The binder, an antibody Fv, covers a largely helical surface of an HTH luxR-type domain-containing protein from Acidobacteriota, where a hydrophobic patch lies among polar and charged side chains. All structures and effects described here are computed predictions, untested by experiment.

Target sequence: MINLNEIKITPRDQQVLRLLVQGCSNKEIASHLNISPRTVKQHLRTLFLRAGIKEGRKRVKLATAMFIKEQVQPCNPAIG

Starting design: VH: QVQLQESGPGLVKPSQTLSLTCSFSGFSLNAAFSYIGWIRQPSGKGLEWLAYIHSDEDIGYNPSLKSRLTISKDTSKNQVSLKITSVTAADTAVYFCAREVLTIFDYWGQGTLVTVSS VL: DIQMTQSTSSLSASVGDRVTITCRASQRIRNPVAWYQQKPGKAVKLLIYYADELASGVPSRFSGSGSGTDYTLTISSLQQEDFATYFCQQYRFNRWTFGQGTKLEIK

Modelled complex:
Amino acid sequence: MINLNEIKITPRDQQVLRLLVQGCSNKEIASHLNISPRTVKQHLRTLFLRAGIKEGRKRVKLATAMFIKEQVQPCNPAIG
Amino acid sequence: QVQLQESGPGLVKPSQTLSLTCSFSGFSLNAAFSYIGWIRQPSGKGLEWLAYIHSDEDIGYNPSLKSRLTISKDTSKNQVSLKITSVTAADTAVYFCAREVLTIFDYWGQGTLVTVSS
Amino acid sequence: DIQMTQSTSSLSASVGDRVTITCRASQRIRNPVAWYQQKPGKAVKLLIYYADELASGVPSRFSGSGSGTDYTLTISSLQQEDFATYFCQQYRFNRWTFGQGTKLEIK
Repeated sequence: MINLNEIKITPRDQQVLRLLVQGCSNKEIASHLNISPRTVKQHLRTLFLRAGIKEGRKRVKLATAMFIKEQVQPCNPAIG
Repeated sequence: QVQLQESGPGLVKPSQTLSLTCSFSGFSLNAAFSYIGWIRQPSGKGLEWLAYIHSDEDIGYNPSLKSRLTISKDTSKNQVSLKITSVTAADTAVYFCAREVLTIFDYWGQGTLVTVSS
Repeated sequence: DIQMTQSTSSLSASVGDRVTITCRASQRIRNPVAWYQQKPGKAVKLLIYYADELASGVPSRFSGSGSGTDYTLTISSLQQEDFATYFCQQYRFNRWTFGQGTKLEIK
């Protein structure tokens, strides 16, 4: 299991993934954030690789479920 | 376990500033994708999103209310605050804070009633 | 400005019934839809996100479906504790809007 607190996540990575889980296309994300679609794709590829999430149509649902679970830190949170 | 609790003044007079505090535990606002949002519900009406915060550089407001809203955090106390200026009877509502992860409000407080009345 | 419309404000049903609550978006969206349960004096509870994903700890009798403009919440076998108000919500472009709510009353 990947420890999400050990994954380097930039503010732009957060913005990009948040819009992706909202059902926005890479072009829509790019327009909203005023960056290129290629840059959007690079953020997503890097983030999913670091999170261990494989390419595929389920990656958005997997990312959402992982981050919801990992935000609960009951006893001894991982070093970030 | 994730918990959130709102606190507020109960009663506020018109034209005053409404101040609300969300105290939370079981998660860190410093973690990636960890946000707090404020939502309100006037009596017998639907829910209305007000604001979110992750950091000083990542704040959002409902555009219809933006000029009257200020959201802030105190990470050392695990608290988020919301201020609403120039209140009227239309601001009478139950106010909720909720954790937001990837734009989904997965845990909510029980809400606190604020009544704006003379 | 995506509006979410729940055309039914109140529903009556019996324990054991299959109940479907509907929600319509004012334009096509790609499933940024959540469903919430609200009981008086209780914290609001997330049931469904991304149109059809069951939230952690939610009983399997709850399910979501839909695409484009039409979204539904289904309770496959209504239980006594399911008496509540149910809201749909869209969350595209960090703009959260909620349906008006459907109050489920048990006969």

Numbering is sequential along each chain, not by an antibody scheme. Binder residues are marked heavy or light, and unmarked residues belong to the target. Initially, heavy Phe33, heavy Val101 and heavy Leu102 cover the patch around Leu17 and Phe67, and heavy Glu100 pairs with Arg18. The light chain reaches Gln22, Glu28 and Lys61. Each step starts from the best design so far, the template, and is compared with it.

Step 1 combines heavy H54N + light R92Y. Heavy His54 grazes Gln14, and light Arg92 forms a salt bridge with Glu28. The pair is predicted to be neutral for binding and is not kept. Light Tyr92 hydrogen-bonds to Glu28 and lies against Gly23 and Cys24, which may offset the lost charge pair.

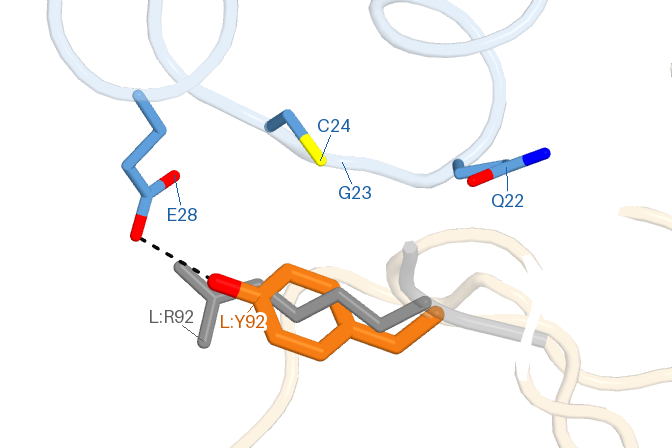
Light R92Y, with the old side chain in gray, the new one in orange, and target Gln22, Gly23, Cys24 and Glu28 in blue. Here and below, any dashes link polar atoms that lie close in one sampled model; only those that persist from model to model count as bonds in the text.

Step 2 makes heavy Y35N + heavy L102D. Heavy Tyr35 rests on Arg18, while heavy Leu102, in CDR-H3, sits among Leu17, Arg18, Val21, Thr64 and Phe67. Binding is expected to be far weaker, and the template stands. No reliable pose emerges. Burying a carboxylate in a mostly nonpolar site is a plausible cause, although either swap may contribute.

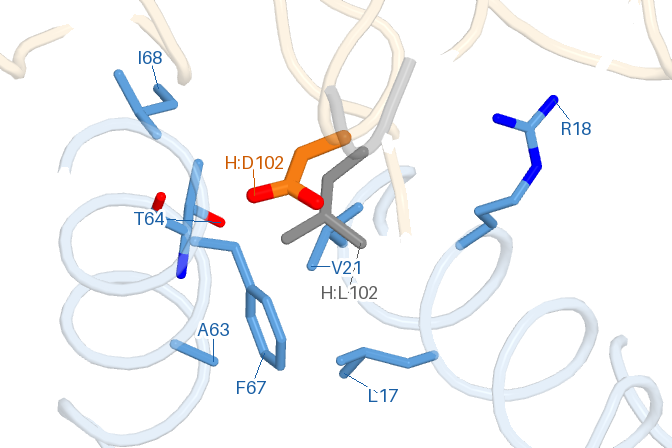
Heavy L102D, laid onto the template's pose, with target Leu17, Val21 and Phe67.

Step 3 joins heavy A31Y + heavy H54Q + heavy L102F. Heavy Ala31 skims Gln14 and Gln71, heavy His54 skims Gln14, and heavy Leu102 occupies the hydrophobic patch. The variant is predicted to bind less strongly and is dropped. It cannot be placed with confidence, but an aromatic ring may be too bulky for the leucine's site.

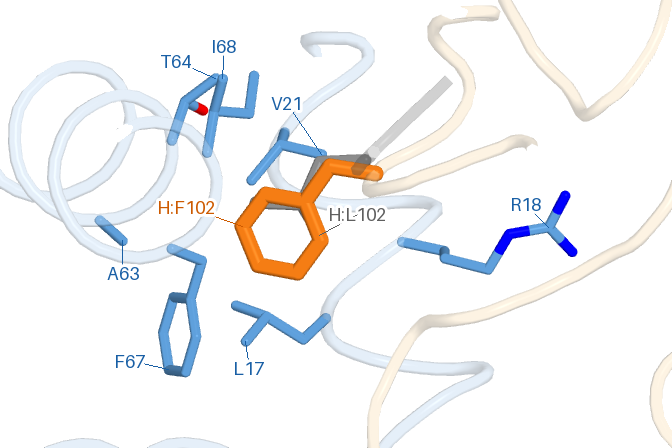
Heavy L102F with target Leu17, Val21, Thr64 and Phe67.

Step 4 tests light Y49M + light R92Y, replacing a framework tyrosine on Thr64 and Ile68 and the arginine paired with Glu28. Modelled binding is worse than that of the template, which stays. Light Met49 touches Phe67 instead, and the salt bridge from light Glu53 to Lys61 disappears. Light Tyr92 repeats its contacts from step 1, so the methionine is the likelier cause.

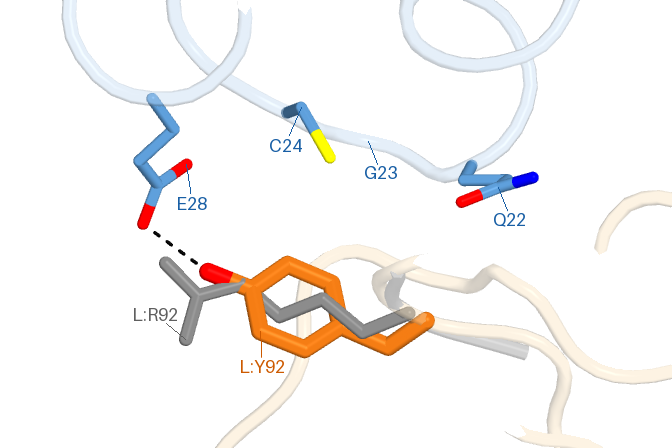
Light R92Y with target Gly23, Cys24 and Glu28.

Step 5 introduces heavy S34T + heavy H54N + heavy D106N, where the old residues only brush Gln71, Gln14 and Ile68, respectively. The swaps produce tighter predicted binding, and the variant becomes the template. Heavy Thr34 hydrogen-bonds to Gln71, heavy Arg99 loses its bond to that residue's backbone, and both asparagines remain marginal. The new bond may help, but no swap is isolated.

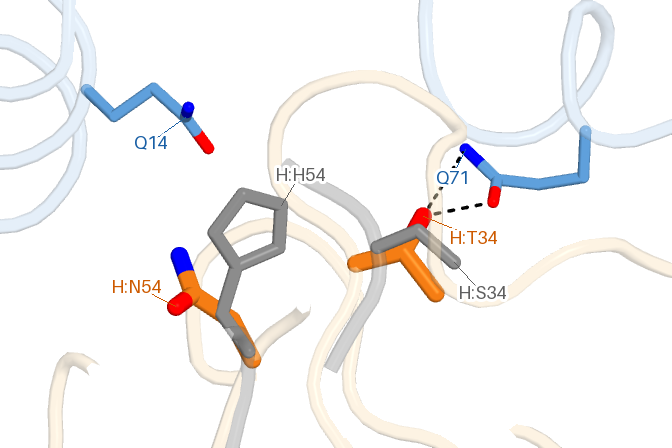
Heavy S34T and heavy H54N with target Gln14 and Gln71.

Step 6 pairs heavy L102M + light R30N. The leucine fills the hydrophobic patch, while light Arg30 bonds to the Gly23 backbone and pairs with Glu28. The change is computed to be neutral and is not adopted. Heavy Met102 contacts Leu17, Ala63, Thr64 and Phe67, and light Asn30 has no lasting partner. A flexible nonpolar chain apparently can replace the leucine, and the arginine seems dispensable.

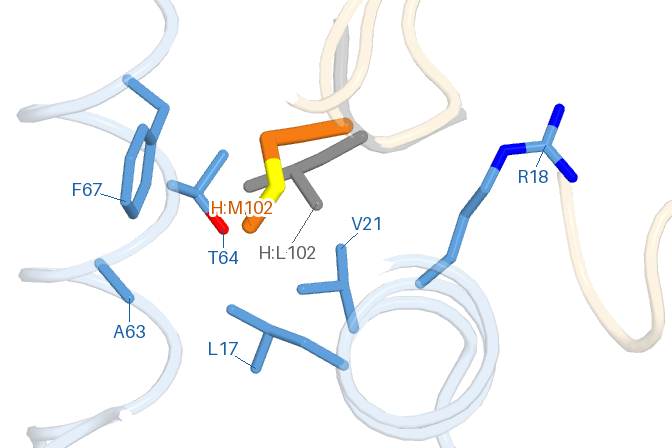
Heavy L102M with target Leu17, Ala63, Thr64 and Phe67.

Step 7 makes heavy F33S + light Y49I + light Y91S. Heavy Phe33, in CDR-H1, nestles among Ile9, Gln14, Leu17, Leu47 and Phe67; light Tyr49 meets Thr64, and light Tyr91 meets Gln22. Weaker binding is expected, so the template is unchanged. The pose shifts, with heavy Ser33 keeping only a backbone hydrogen bond to Gln14. Light Ile49 moves to Ile68 and Val72, and light Ser91 scarcely reaches Gln22. Loss of the phenyl ring's packing probably contributes.

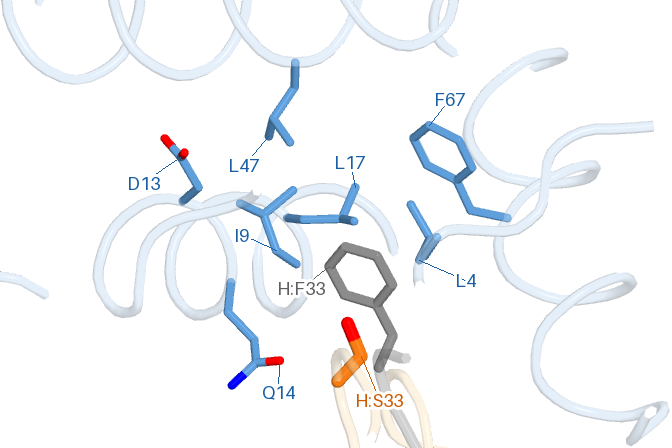
Heavy F33S with target Ile9, Gln14, Leu17, Leu47 and Phe67.

Step 8 tries heavy F33N + light Y49F, replacing the same phenylalanine and the tyrosine on Thor64. This variant is predicted to bind less strongly and is set aside. The binder again shifts, heavy Asn33 engages only Gln14, and light Phe49 hardly meets Thor64. A small amide seems a poor substitute for a ring among nonpolar side chains.

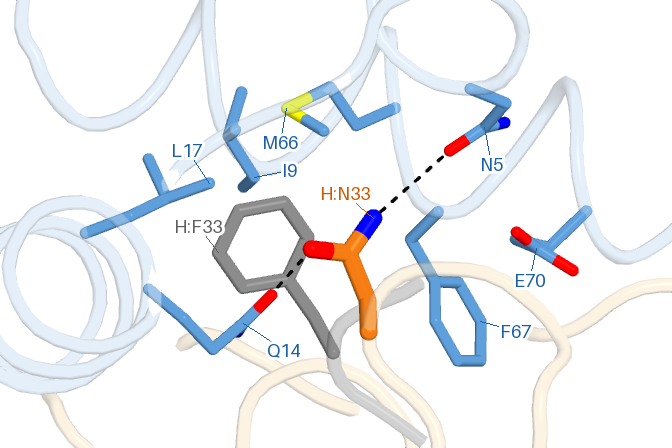
Heavy F33N with target Ile9, Gln14, Leu17 and Phe67.

Step 9 combines heavy F27Y + heavy L102S. Heavy Phe27 has no consistent target contact, whereas heavy Leu102 lies against Leu17, Val21 and their neighbours. Computed binding is far worse, and neither swap is kept. The pose is uncertain, but as in step 2, a short polar residue would leave the hydrophobic patch poorly covered.

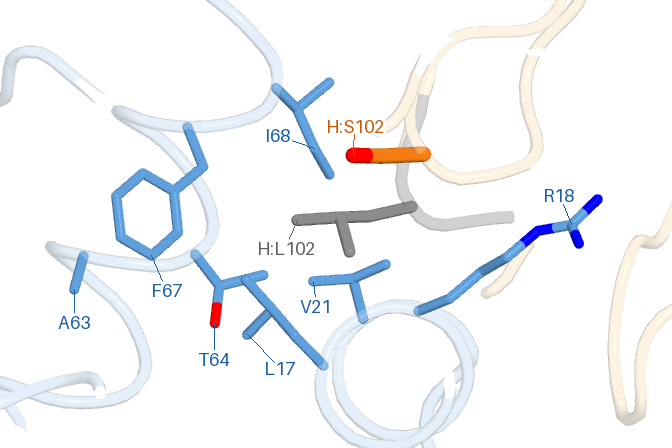
Heavy L102S with target Leu17, Val21, Thr64 and Phe67.

Step 10 alters CDR-L3 with light F93N + light N94G. Light Phe93 rests on Cys24, Glu28 and His32 and has a backbone bond with Gln22; light Asn94 hydrogen-bonds to Arg18 and Gln22. The swaps give roughly equivalent predicted binding, and the template stays. Both new residues merely graze Gln22, which light Asn31 now contacts. The lost interactions may be worth little, although the contacts alone do not explain this tolerance.

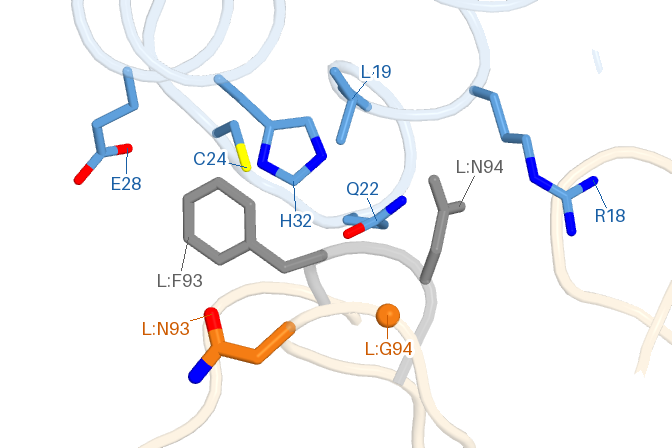
Light F93N and light N94G with target Arg18, Gln22, Cys24, Glu28 and His32.

Step 11 applies heavy T103D + light R92K + light N94D. Heavy Thr103 and light Asn94 both touch Arg18 and Gln22, and light Arg92 pairs with Glu28. The set is a predicted loser by a wide margin and is discarded. No dependable pose is found. Added carboxylates near heavy Glu100 might repel one another or be costly to desolvate, despite the nearby Arg18.

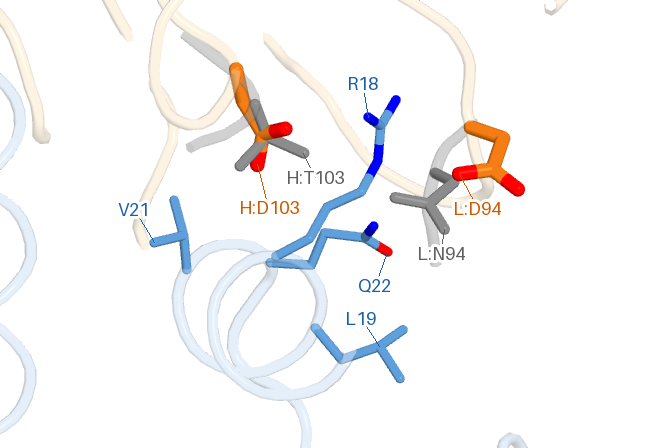
Light N94D and heavy T103D with target Arg18, Leu19, Val21 and Gln22.

Step 12 makes heavy L102I + light F93M, changing the leucine on the hydrophobic patch and the ring on Cys24, Glu28 and His32. Binding is expected to be on par with that of the template, which is retained. Heavy Ile102 keeps Leu17, Val21 and Thr64, and light Met93 keeps Cys24, Glu28 and the Gln22 bond. Preserving nonpolar character appears sufficient here.

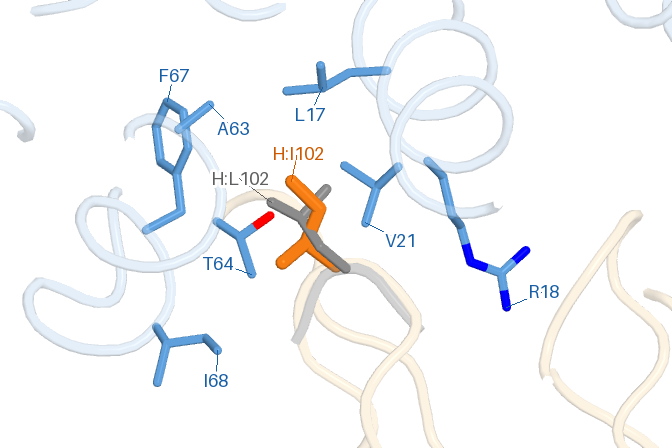
Heavy L102I with target Leu17, Val21, Thr64 and Phe67.

Step 13 tests heavy A32P + light P32N. Heavy Ala32 touches Phe67, and light Pro32 touches Gln22. The variant is predicted to bind more strongly and becomes the template. Heavy Pro32 adds packing on Ile9 and a backbone hydrogen bond to Gln71, while light Asn32 adds a bond to the Gln22 backbone. Proline may also stiffen CDR-H1, but the gain could come from either swap.

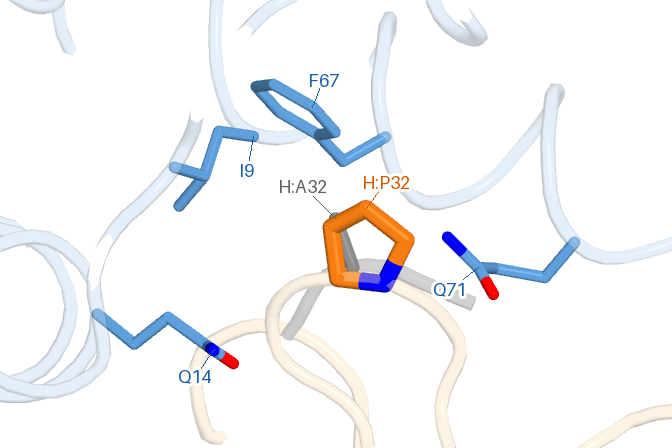
Heavy A32P with target Ile9, Gln14, Phe67 and Gln71.

Step 14 pairs heavy L102I + light F93R. In this template the leucine contacts Leu17 and Phe67, and the phenylalanine still covers Cys24, Glu28 and His32. Modelled binding is worse, and the pair is dropped. Light Arg93 gains a salt bridge to Glu28 but loses His32 and the Gln22 bond, and heavy-chain contacts with Gln71 fall away. Heavy Ile102 packs as in step 12, which points tentatively to the arginine, although the template has since changed.

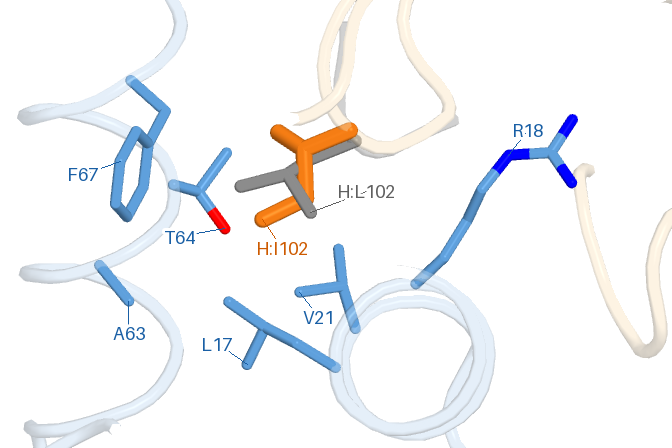
Heavy L102I with target Leu17, Arg18, Val21 and Thr64.

Step 15 is the single swap heavy R99S, at an arginine that lies against Gln71 and bonds to its backbone. It produces looser predicted binding and is not kept. Heavy Ser99 still hydrogen-bonds to Gln71, but heavy Pro32 loses its bond there and heavy Thr103 leaves Val21. The long side chain may help organise the neighbouring loops.

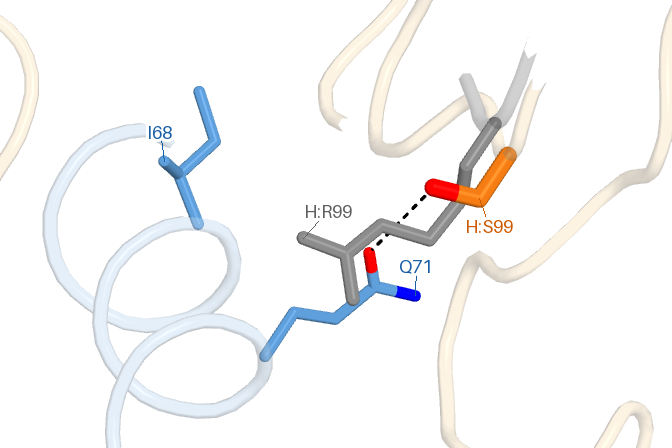
Heavy R99S with target Ile68 and Gln71.

Step 16 makes heavy F33N alone, at the ring that touches Ile9, Gln14, Leu17, Leu47 and Phe67. The swap is a predicted loser for binding, and the template stands. Heavy Asn33 hydrogen-bonds to Asn5 and Gln14, but the pose shifts and heavy Pro32 leaves Ile9 and Phe67. New polar bonds apparently do not repay the lost hydrophobic packing.

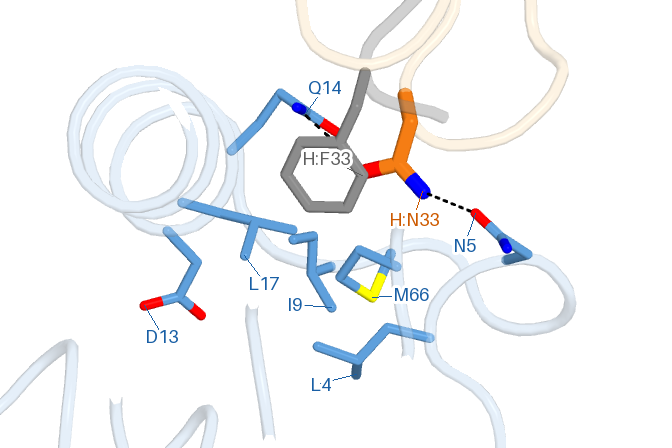
Heavy F33N with target Asn5, Ile9, Gln14 and Leu17.

Step 17 combines heavy F33L + light Y50F, changing that same ring and a CDR-L2 tyrosine on Val60 and Lys61. Binding is expected to be far weaker, so both are discarded. Heavy Leu33 keeps the ring's partners except Leu47, and light Phe50 adds Val21 and Thor64. Shallower packing or the missing hydroxyl may matter, but these modest changes do not explain so large a loss.

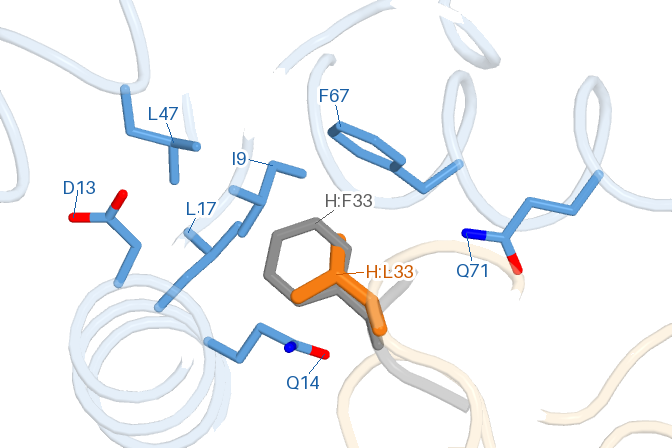
Heavy F33L with target Ile9, Leu17, Leu47 and Phe67.

Step 18 makes light Y91T, at a CDR-L3 tyrosine resting on Gln22. Predicted binding is far better than the template's, and the swap is kept. Light Thr91 still touches Gln22. Heavy Leu102 regains Arg18 and heavy Asn106 settles on Ile68, while heavy Pro32 and heavy Arg99 release Gln71. The smaller, branched residue may let CDR-H3 seat better, although the contacts do not account for the size of the gain. Serine here in step 7 came with other swaps, so it cannot show whether small size suffices.

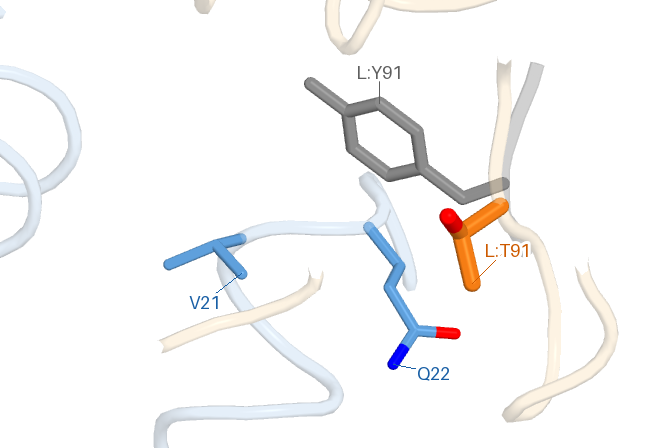
Light Y91T with target Val21 and Gln22.

The best design overall carries heavy A32P + S34T + H54N + D106N and light P32N + Y91T. It has a confidently modelled interface and is predicted to bind far better than the starting design.

Final design: VH: QVQLQESGPGLVKPSQTLSLTCSFSGFSLNAPFTYIGWIRQPSGKGLEWLAYINSDEDIGYNPSLKSRLTISKDTSKNQVSLKITSVTAADTAVYFCAREVLTIFNYWGQGTLVTVSS VL: DIQMTQSTSSLSASVGDRVTITCRASQRIRNNVAWYQQKPGKAVKLLIYYADELASGVPSRFSGSGSGTDYTLTISSLQQEDFATYFCQQTRFNRWTFGQGTKLEIK

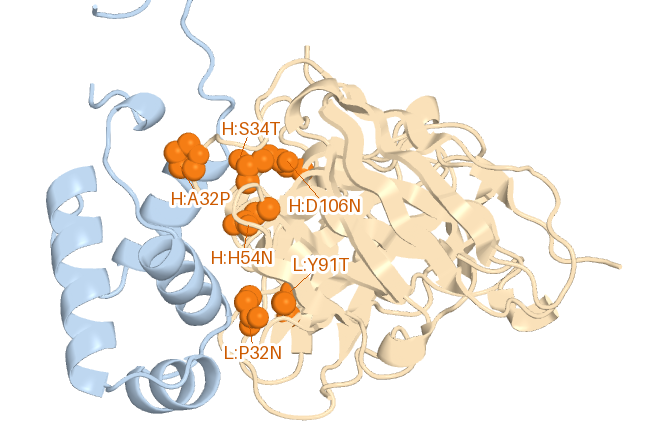
The final complex, with the target in pale blue, the binder in pale orange, and side chains that differ from the start as orange spheres.

Against this target, the predictions favor a nonpolar core supplied by the heavy chain. Heavy position 33 does best with phenylalanine, which reaches Ile9, Leu17, Leu47 and Phe67. Heavy position 102 suits a medium-sized nonpolar side chain on Leu17, Val21 and Thor64: leucine is retained, and methionine and isoleucine each appear in a neutral variant. Heavy position 99 prefers arginine to serine, and in the final model it pairs with Glu70. Salt bridges from heavy Glu100 to Arg18 and from light Asp52 and light Glu53 to Lys61 are also present, though no swap probes them.

Around Gln22, the predictions favor threonine over tyrosine at light position 91, the only gain traced to a single swap. Light Asn32 with heavy Pro32 is favored as a pair, and heavy Thr34, heavy Asn54 and heavy Asn106 as a group. Light positions 30, 92, 93 and 94 tolerate some changes without improving. The clearest things to avoid are small polar residues at heavy positions 33 and 102. Combined swaps also argue for caution with an aromatic ring at heavy position 102, added acids beside Arg18 and Gln22, arginine at light position 93, and replacement of light Tyr49 or light Tyr50.